# Mutational analysis of a nanobody against ribonuclease VapC

The target was ribonuclease VapC from a Trueperaceae bacterium.

Target sequence: MNAVVDTNVLIDYLQGRDEAARELERYRVVEVSAVSAAELWAGATTEKRENVVESLLATCVVVPVDDVVAREAGWLRRTRRVRLPDAIVWATARVRGYLLVTRDEGFPADAPEVRHPYRLEP

Starting nanobody, numbered sequentially along the chain: QVQLQESGGGLVQAGGSLRLSCAASGNESSLYLMGWYRQAPGKEREFVAAITKNGRTSYADSVKGRFTISRDNAKNTVYLQMNSLKPEDTAVYYCASIVGGYWGQGTQVTVSS

Predicted starting complex, target first:
């Protein structure tokens, strides 16, 4: 099966969390919104981190924010009152027909495509 | 305790083939995204190929169509099949745990013309 994986799970993996690695290996294809990719690049403040982010993303499918995704994201933002970046990532999963994998519990409880894969303990 | 041990390097004539192996151990995050890098004399280490535990791959443009990365998860071993070798492929090849930043000792590949 495939999934759209949100930024927070990808960051957990980049920080060496085994929980995130176990989650990523569940999926034959990991899809990443262009918004999530941009967030990873923004956090890559050294050449070493840039190379790691590039290597990870090269094994993913980065999904652009095209007209179809944008229309769905606008509808979700308007009707479900989520922040625009979250609406775009969520819309990407809905348009692709995949799960959205995220630790963010701010998504509506009645969204069956949203998967919370694990919790991180402090 | 990530441990990476390469083998399979050697001398080969241009147009020939070699298969590199990397025996790996470590925690799950260290073993998910594995890869091969290479370093020619006087040059910086460069990316060659990467593979996820589920078999998704990525290649440097310079090796696409000639090199194939694969893995055997039961053995925790990563392979690099190198075909149609060129003198430009001469380098020390390193197995890597990409997120962890761990490297093996390297194995020399020399391609003679």
């Amino acid at each position: 099966m495939n999934a759209v994986v949100d930024t927070n799970v990808l960051i957990d993996y980049l920080q060496g969390r085994d929980e995130a690695a176990r989650e990523l290996e569940r999926y034959r294809v990991v899809e990443v919104s262009a918004v999530s990719a941009a967030e990873l690049w923004a956090g890559a403040t050294t050449e070493k981190r840039e190379n790691v982010v590039e290597s990870l993303l090269a094994t993913c499918v980065v999904v652009p924010v095209d007209d179809v995704v944008a229309r769905e994201a606008g509808w979700l933002r308007r009707t479900r009152r989520v922040r625009l970046p979250d609406a775009i990532v969520w819309a990407t999963a809905r348009v692709r027909g995949y799960l959205l994998v995220t630790r963010d519990e701010g998504f509506p409880a009645d969204a069956p495509e949203v998967r919370h894969p694990y919790r991180l303990e402090p | 305790q990530v441990q990476l041990q390469e083998s399979g390097g050697g001398l080969v004539q241009a147009g020939g083939s070699l298969r590199l192996s990397c025996a790996a151990s470590g925690n799950e995050s260290s073993l998910y995204l594995m890869g091969w890098y290479r370093q020619a004399p006087g040059k910086e280490r460069e990316f060659v190929a990467a593979i996820t535990k589920n078999g998704r791959t990525s290649y440097a443009d310079s090796v696409k169509g000639r090199f194939t990365i694969s893995r055997d998860n039961a053995k925790n071993t990563v392979y690099l099949q190198m075909n149609s070798l060129k003198p430009e492929d001469t380098a020390v090849y390193y197995c890597a745990s990409i997120v962890g930043g761990y490297w093996g000792q390297g194995t020399q590949v020399t391609v003679s013309s």

All structures and binding outcomes came from computational prediction rather than measurement.

## 1. Asn27 to Asp

The Asn27 to Asp variant was predicted to bind the target far worse than its parent, the starting design. In the binder's CDR1, Asn27 had rested against target Asp18 and hydrogen bonded to it. Aspartate, similar in shape but negatively charged, lost both contacts and placed one carboxylate near another, a likely source of repulsion. Binder Glu28 also lost its backbone hydrogen bond to target Asp18. New contacts elsewhere did not compensate, and the parent was retained.

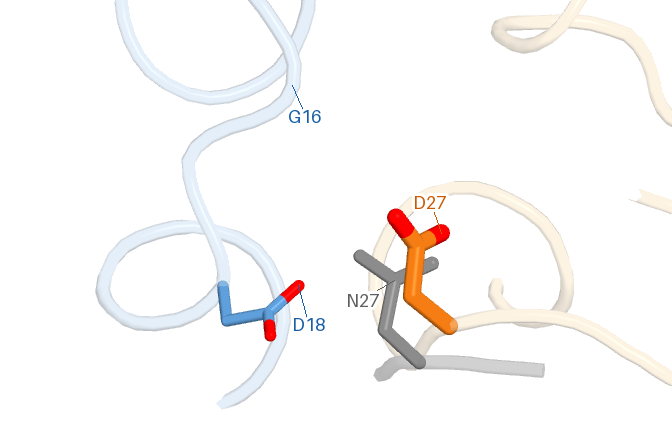
Binder Asn27 (gray) to Asp (orange), with target Gly16 and Asp18 in blue. Dashes in these pictures mark polar contacts in a single prediction; the text counts only contacts that most of the models share.

## 2. Val99 to Thr

Val99 to Thr rendered the binder far less potent in the prediction and was discarded. Val99, in CDR3, had packed against target Tyr13 and Leu14, whereas the variant could not be placed reliably on the target. Threonine exchanges one of valine's methyl groups for a hydroxyl with little change in size, so the result suggested that this patch required a nonpolar partner.

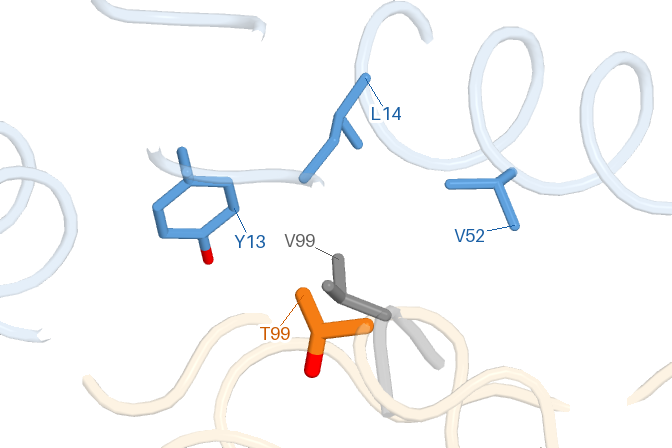
Binder Val99 to Thr, with target Tyr13, Leu14 and Val52.

## 3. Ser58 to Asp

When the binder underwent Ser58 to Asp, its complex was expected to form far less readily, and the parent was kept. Both residues at this CDR2 position lay against target Ala58, and the only contact lost was the packing of binder Asn27 against target Asp18. The contacts did not explain so large a decline, although partly removing a carboxylate from water may have been costly.

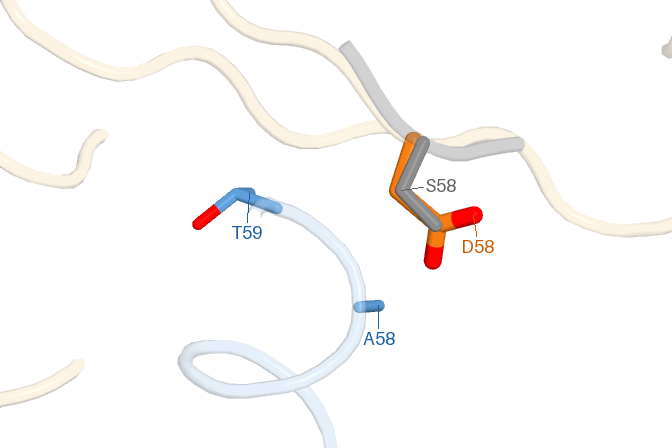
Binder Ser58 to Asp, beside target Ala58 and Thr59.

## 4. Arg56 to Glu

The Arg56 to Glu variant was computed to bind worse than the parent and was set aside. Arg56, in CDR2, had packed against target Val29 and Thr59 and hydrogen bonded to the latter's backbone. Glutamate traded these contacts for a salt bridge with target Arg28, while binder Asn54 gained a hydrogen bond to the backbone of target Leu24. The new charge pair apparently did not repay the loss, perhaps because water competes strongly for exposed charges.

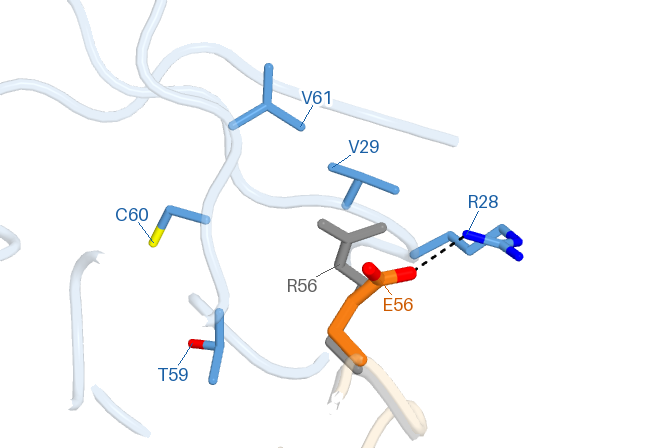
Binder Arg56 to Glu, with target Arg28, Val29 and Thr59 among the residues drawn.

## 5. Ser29 to Arg

Ser29 to Arg sharply reduced the binder's predicted potency and was not adopted. Ser29, in CDR1, had sat against target Gly16 and hydrogen bonded to its backbone, while bonding to target Asp18 through both side chain and backbone. No dependable bound arrangement emerged with arginine. Its long, charged side chain probably could not reproduce this compact network.

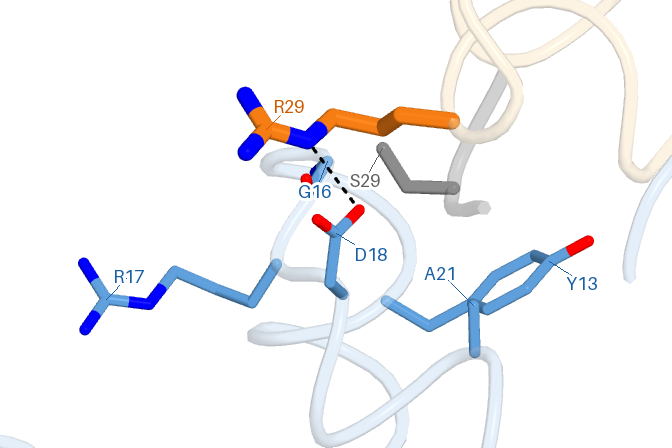
Binder Ser29 to Arg, near target Tyr13, Gly16, Arg17 and Asp18.

## 6. Val99 to Glu

With Val99 mutated to Glu, the complex was predicted to form far less readily, so valine stayed. The parent's CDR3 packing against target Tyr13 and Leu14 gave way to an uncertain binding mode. As with threonine, the likely difficulty was a polar group facing a hydrophobic surface, here with the added cost of burying a charge.

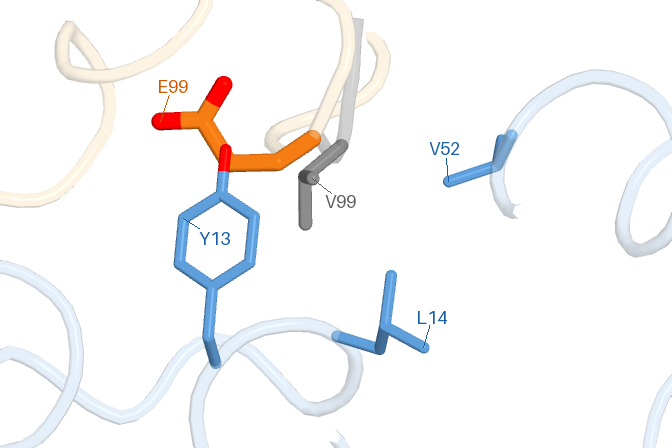
Binder Val99 to Glu, superimposed on the parent's pose, with target Tyr13, Leu14 and Val52.

## 7. Gly101 to Leu

The Gly101 to Leu variant was predicted to bind the target better and became the new parent. Gly101, in CDR3, had made no persistent contact with the target, whereas leucine reached Lys48 and Val52 on a target helix. The gain plausibly came from added nonpolar packing, since both valine and the hydrocarbon stem of lysine offer suitable surfaces for a leucine.

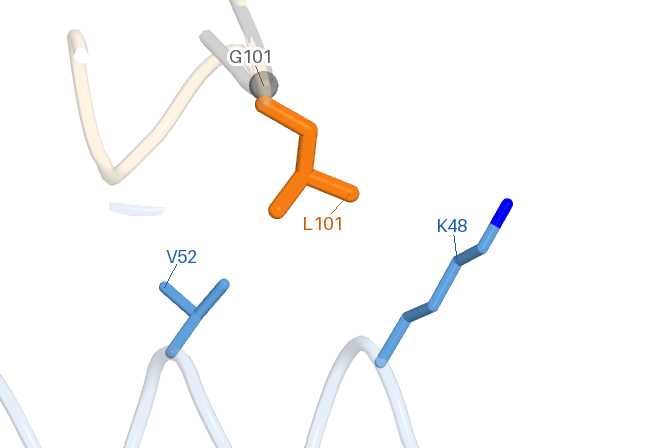
Binder Gly101 to Leu, with target Lys48 and Val52.

## 8. Thr52 to Pro

Thr52 to Pro left the binder's predicted potency about the same, and the parent was retained. Proline preserved the packing of this CDR2 position against target Thr59. Elsewhere, binder Leu33 and Asn54 stopped packing against target Ser55 and Glu25, respectively, and binder Arg56 lost its hydrogen bond to the backbone of target Thr59. Either these contacts contributed little or the rigidity of proline offset their loss.

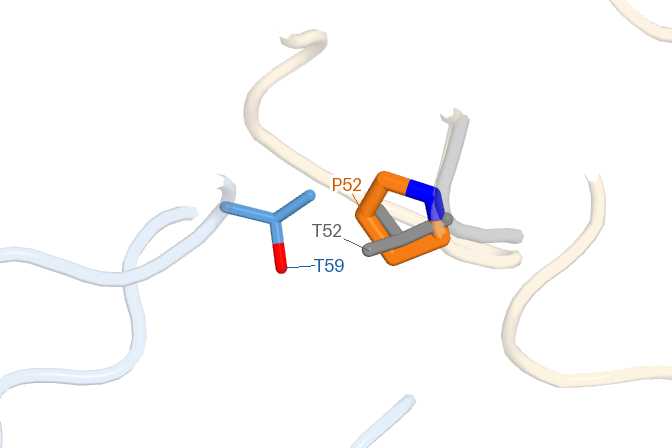
Binder Thr52 to Pro, beside target Thr59.

## 9. Ile98 to Glu

After Ile98 was changed to Glu, the complex was expected to form much less readily, and the mutation was dropped. Ile98, in CDR3, had lain against target Val52 and Ser55. Glutamate still touched that serine and added a hydrogen bond to it, but lost the valine. Binder Tyr32 and Ser58 also gained contacts, yet these additions seemed unable to offset the replacement of a hydrophobic side chain by a charged one against the target helix.

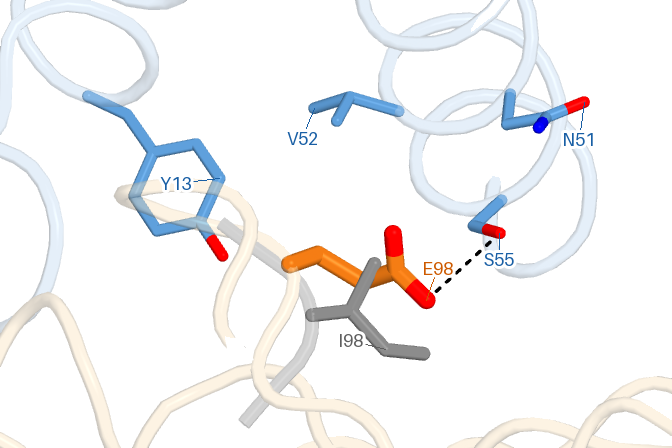
Binder Ile98 to Glu, with target Tyr13, Asn51, Val52 and Ser55.

## 10. Tyr32 to Gly

The Tyr32 to Gly variant bound far worse in the prediction and was rejected. Tyr32, in CDR1, had spanned target Tyr13, Leu24 and Glu25, and without it the binder had no well-defined position on the target. Glycine removes the whole aromatic surface and makes the backbone more flexible, and either effect could have undermined the interface.

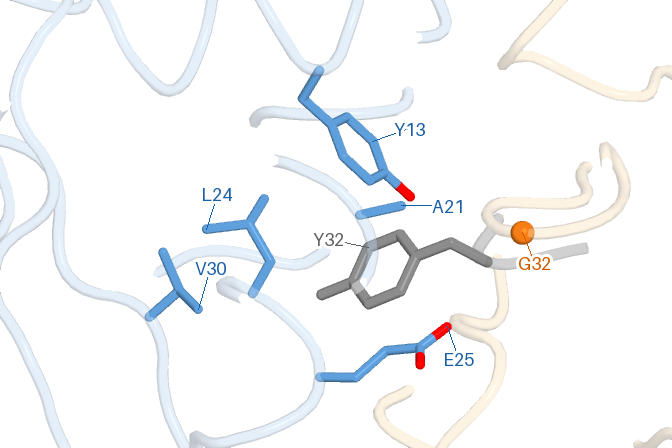
Binder Tyr32 to Gly, with target residues including Tyr13, Leu24 and Glu25.

## 11. Val99 to Asn

Val99 to Asn was computed to make the binder far less potent, leaving the parent in place. Asparagine kept the CDR3 contact with target Leu14 and hydrogen bonded to its backbone, but no longer packed against target Tyr13. The binder shifted: its Tyr32 made new contacts with target Tyr13 and Gly16, while its Asn27 and Glu28 lost hydrogen bonds to target Asp18. Together with threonine and glutamate, this pointed to a need for hydrophobic character at position 99.

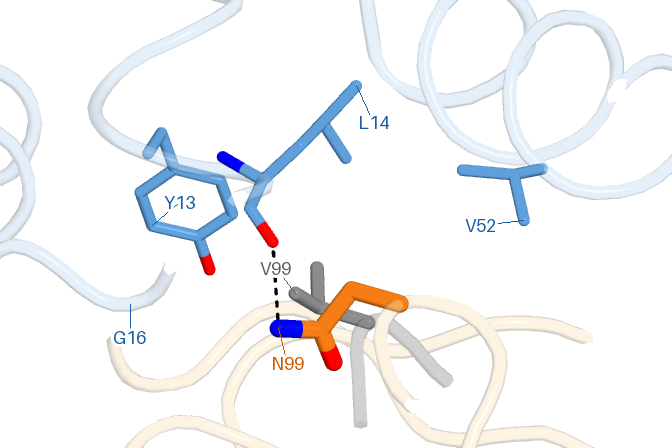
Binder Val99 to Asn, with target Tyr13, Leu14, Gly16 and Val52.

## 12. Arg56 to Asn

When the binder underwent Arg56 to Asn, its complex was predicted to form more readily, and Asn56 joined Leu101 in the parent. Asparagine still packed against target Thr59, but gave up the bond to that residue's backbone and the contact with target Val29. It instead hydrogen bonded to the backbone of target Arg28.

Binder Asn54 also gained a bond to the backbone of target Leu24, but the glutamate variant had shared that feature, so it could not alone explain the improvement. A shorter, neutral side chain appeared to suit this part of CDR2 better than a long one of either charge.

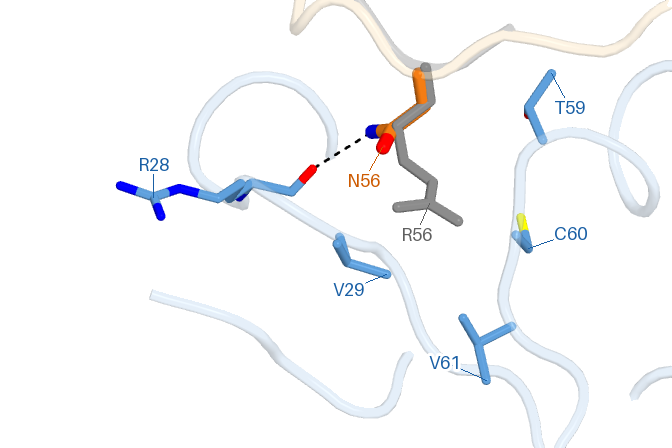
Binder Arg56 to Asn, near target Arg28, Val29 and Thr59.

## 13. Ser29 to Asp

The Ser29 to Asp variant was expected to bind far worse and was not carried forward. Serine's hydrogen bonds had tied CDR1 to target Gly16 and Asp18, whereas the variant yielded no trustworthy model of the complex. Aspartate is much smaller than the arginine tried earlier, making repulsion from target Asp18 a more plausible cause here than bulk.

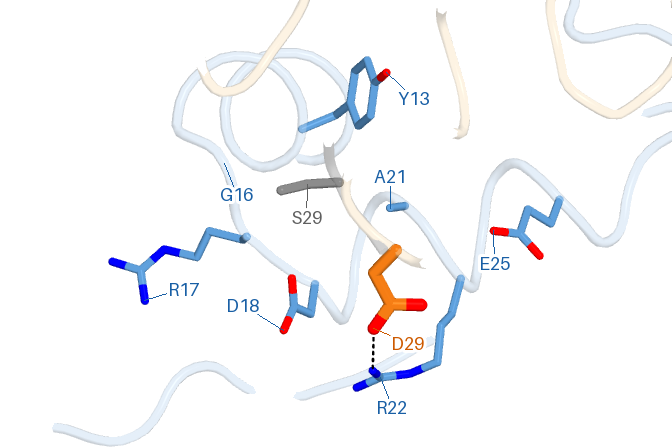
Binder Ser29 to Asp, with target Gly16, Arg17, Asp18 and nearby residues.

## 14. Gly100 to Asp

Gly100 to Asp rendered the binder more potent in the prediction and was incorporated into the parent. Neither residue at this CDR3 position touched the target consistently, and binder Lys53 lost a salt bridge with target Glu25, so the contacts did not account for the gain. Replacing glycine may have restrained the loop, or the charge may have attracted basic target residues from a distance, but both ideas remained conjecture.

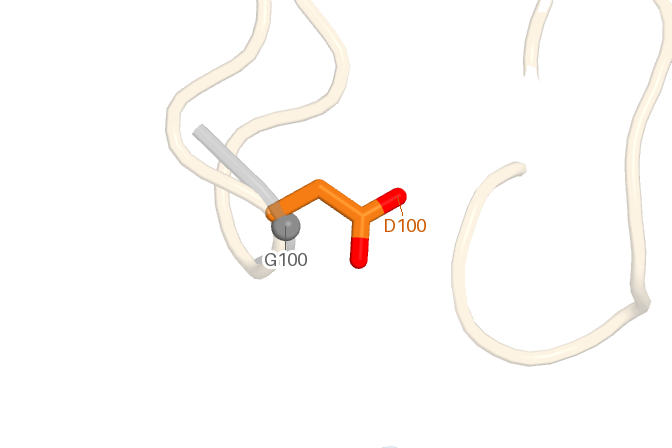
Binder Gly100 to Asp, with no target residue near enough to be drawn.

## 15. Asn56 to Ser

With Asn56 mutated to Ser, the complex was predicted to form about as readily as before, and asparagine was kept. Serine lacked the hydrogen bond to the backbone of target Arg28 and rested against target Thr59 instead. That bond therefore seemed dispensable, which supported the view that a small, neutral, polar residue mattered more at this CDR2 position than any particular contact.

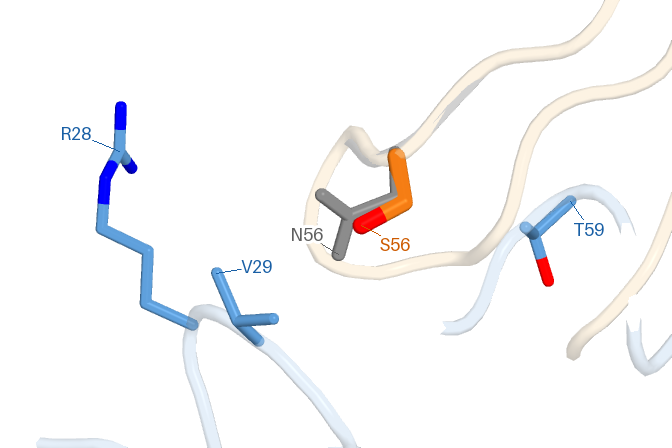
Binder Asn56 to Ser, with target Arg28, Val29 and Thr59.

## 16. Ser29 to Asn

The Ser29 to Asn variant was modelled as binding about equally well, so the parent stood. Asparagine kept the hydrogen bond from the CDR1 backbone to target Asp18, but replaced serine's other hydrogen bonds with one to the backbone of target Tyr13. It also packed more broadly, against target Tyr13, Gly16, Arg17 and Asp18. Its contrast with the similarly sized aspartate suggested that the site accepted modest growth if the side chain stayed neutral.

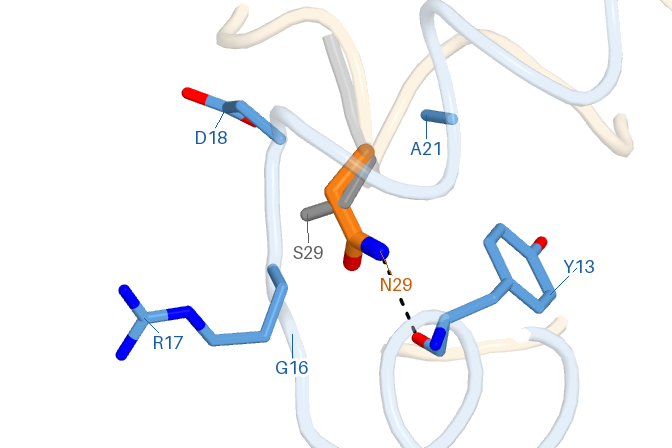
Binder Ser29 to Asn, beside target Tyr13, Gly16, Arg17 and Asp18.

## 17. Ile98 to Phe

Ile98 to Phe greatly lowered the binder's predicted potency and was discarded. Phenylalanine touched target Ser55 but, like glutamate, lost target Val52. Its CDR3 neighbor Val99 also lost a backbone hydrogen bond to target Arg49, and the return of the salt bridge between binder Lys53 and target Glu25 did not make up the difference. Hydrophobicity alone seemed insufficient, as the flat ring probably fitted the helix less well than branched isoleucine.

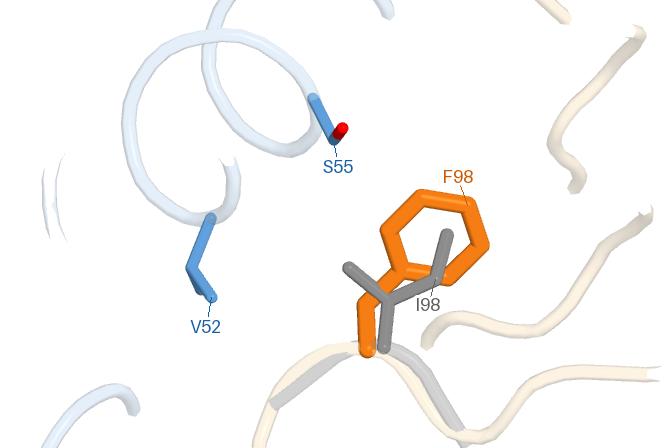
Binder Ile98 to Phe, with target Val52 and Ser55.

## The final design and the target's preferences

The best design combined Arg56 to Asn, Gly100 to Asp and Gly101 to Leu. It was predicted to bind far better than the starting nanobody, and its interface was modelled with confidence.

Final sequence: QVQLQESGGGLVQAGGSLRLSCAASGNESSLYLMGWYRQAPGKEREFVAAITKNGNTSYADSVKGRFTISRDNAKNTVYLQMNSLKPEDTAVYYCASIVDLYWGQGTQVTVSS

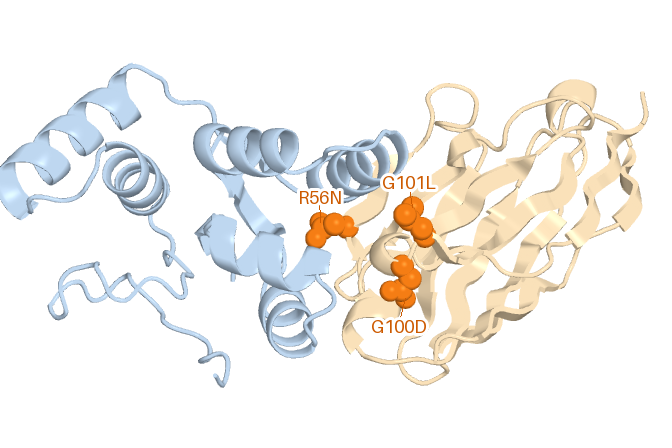
The final complex, with the target in pale blue, the binder in pale orange and the side chains that differ from the start as orange spheres.

The predictions favored aliphatic CDR3 side chains against the target's helices: binder Ile98 on target Val52 and Ser55, Val99 on target Tyr13 and Leu14, and Leu101 on target Lys48 and Val52. Aspartate was preferred to glycine at binder position 100, although it had no lasting partner.

In CDR1, they favored keeping aromatic Tyr32 against target Tyr13, Leu24 and Glu25, and placing neutral hydrogen-bonding residues near target Asp18, namely Asn at position 27 and Ser or Asn at 29. In CDR2, position 56 did best with Asn or Ser, position 52 accepted Thr or Pro, and position 58 preferred Ser to Asp.

The binder changes to avoid, according to the predictions, were a negative charge at 27, 58 or 98, either charge at 29 or 56, loss of the ring at 32, a bulky aromatic at 98 and a polar side chain at 99.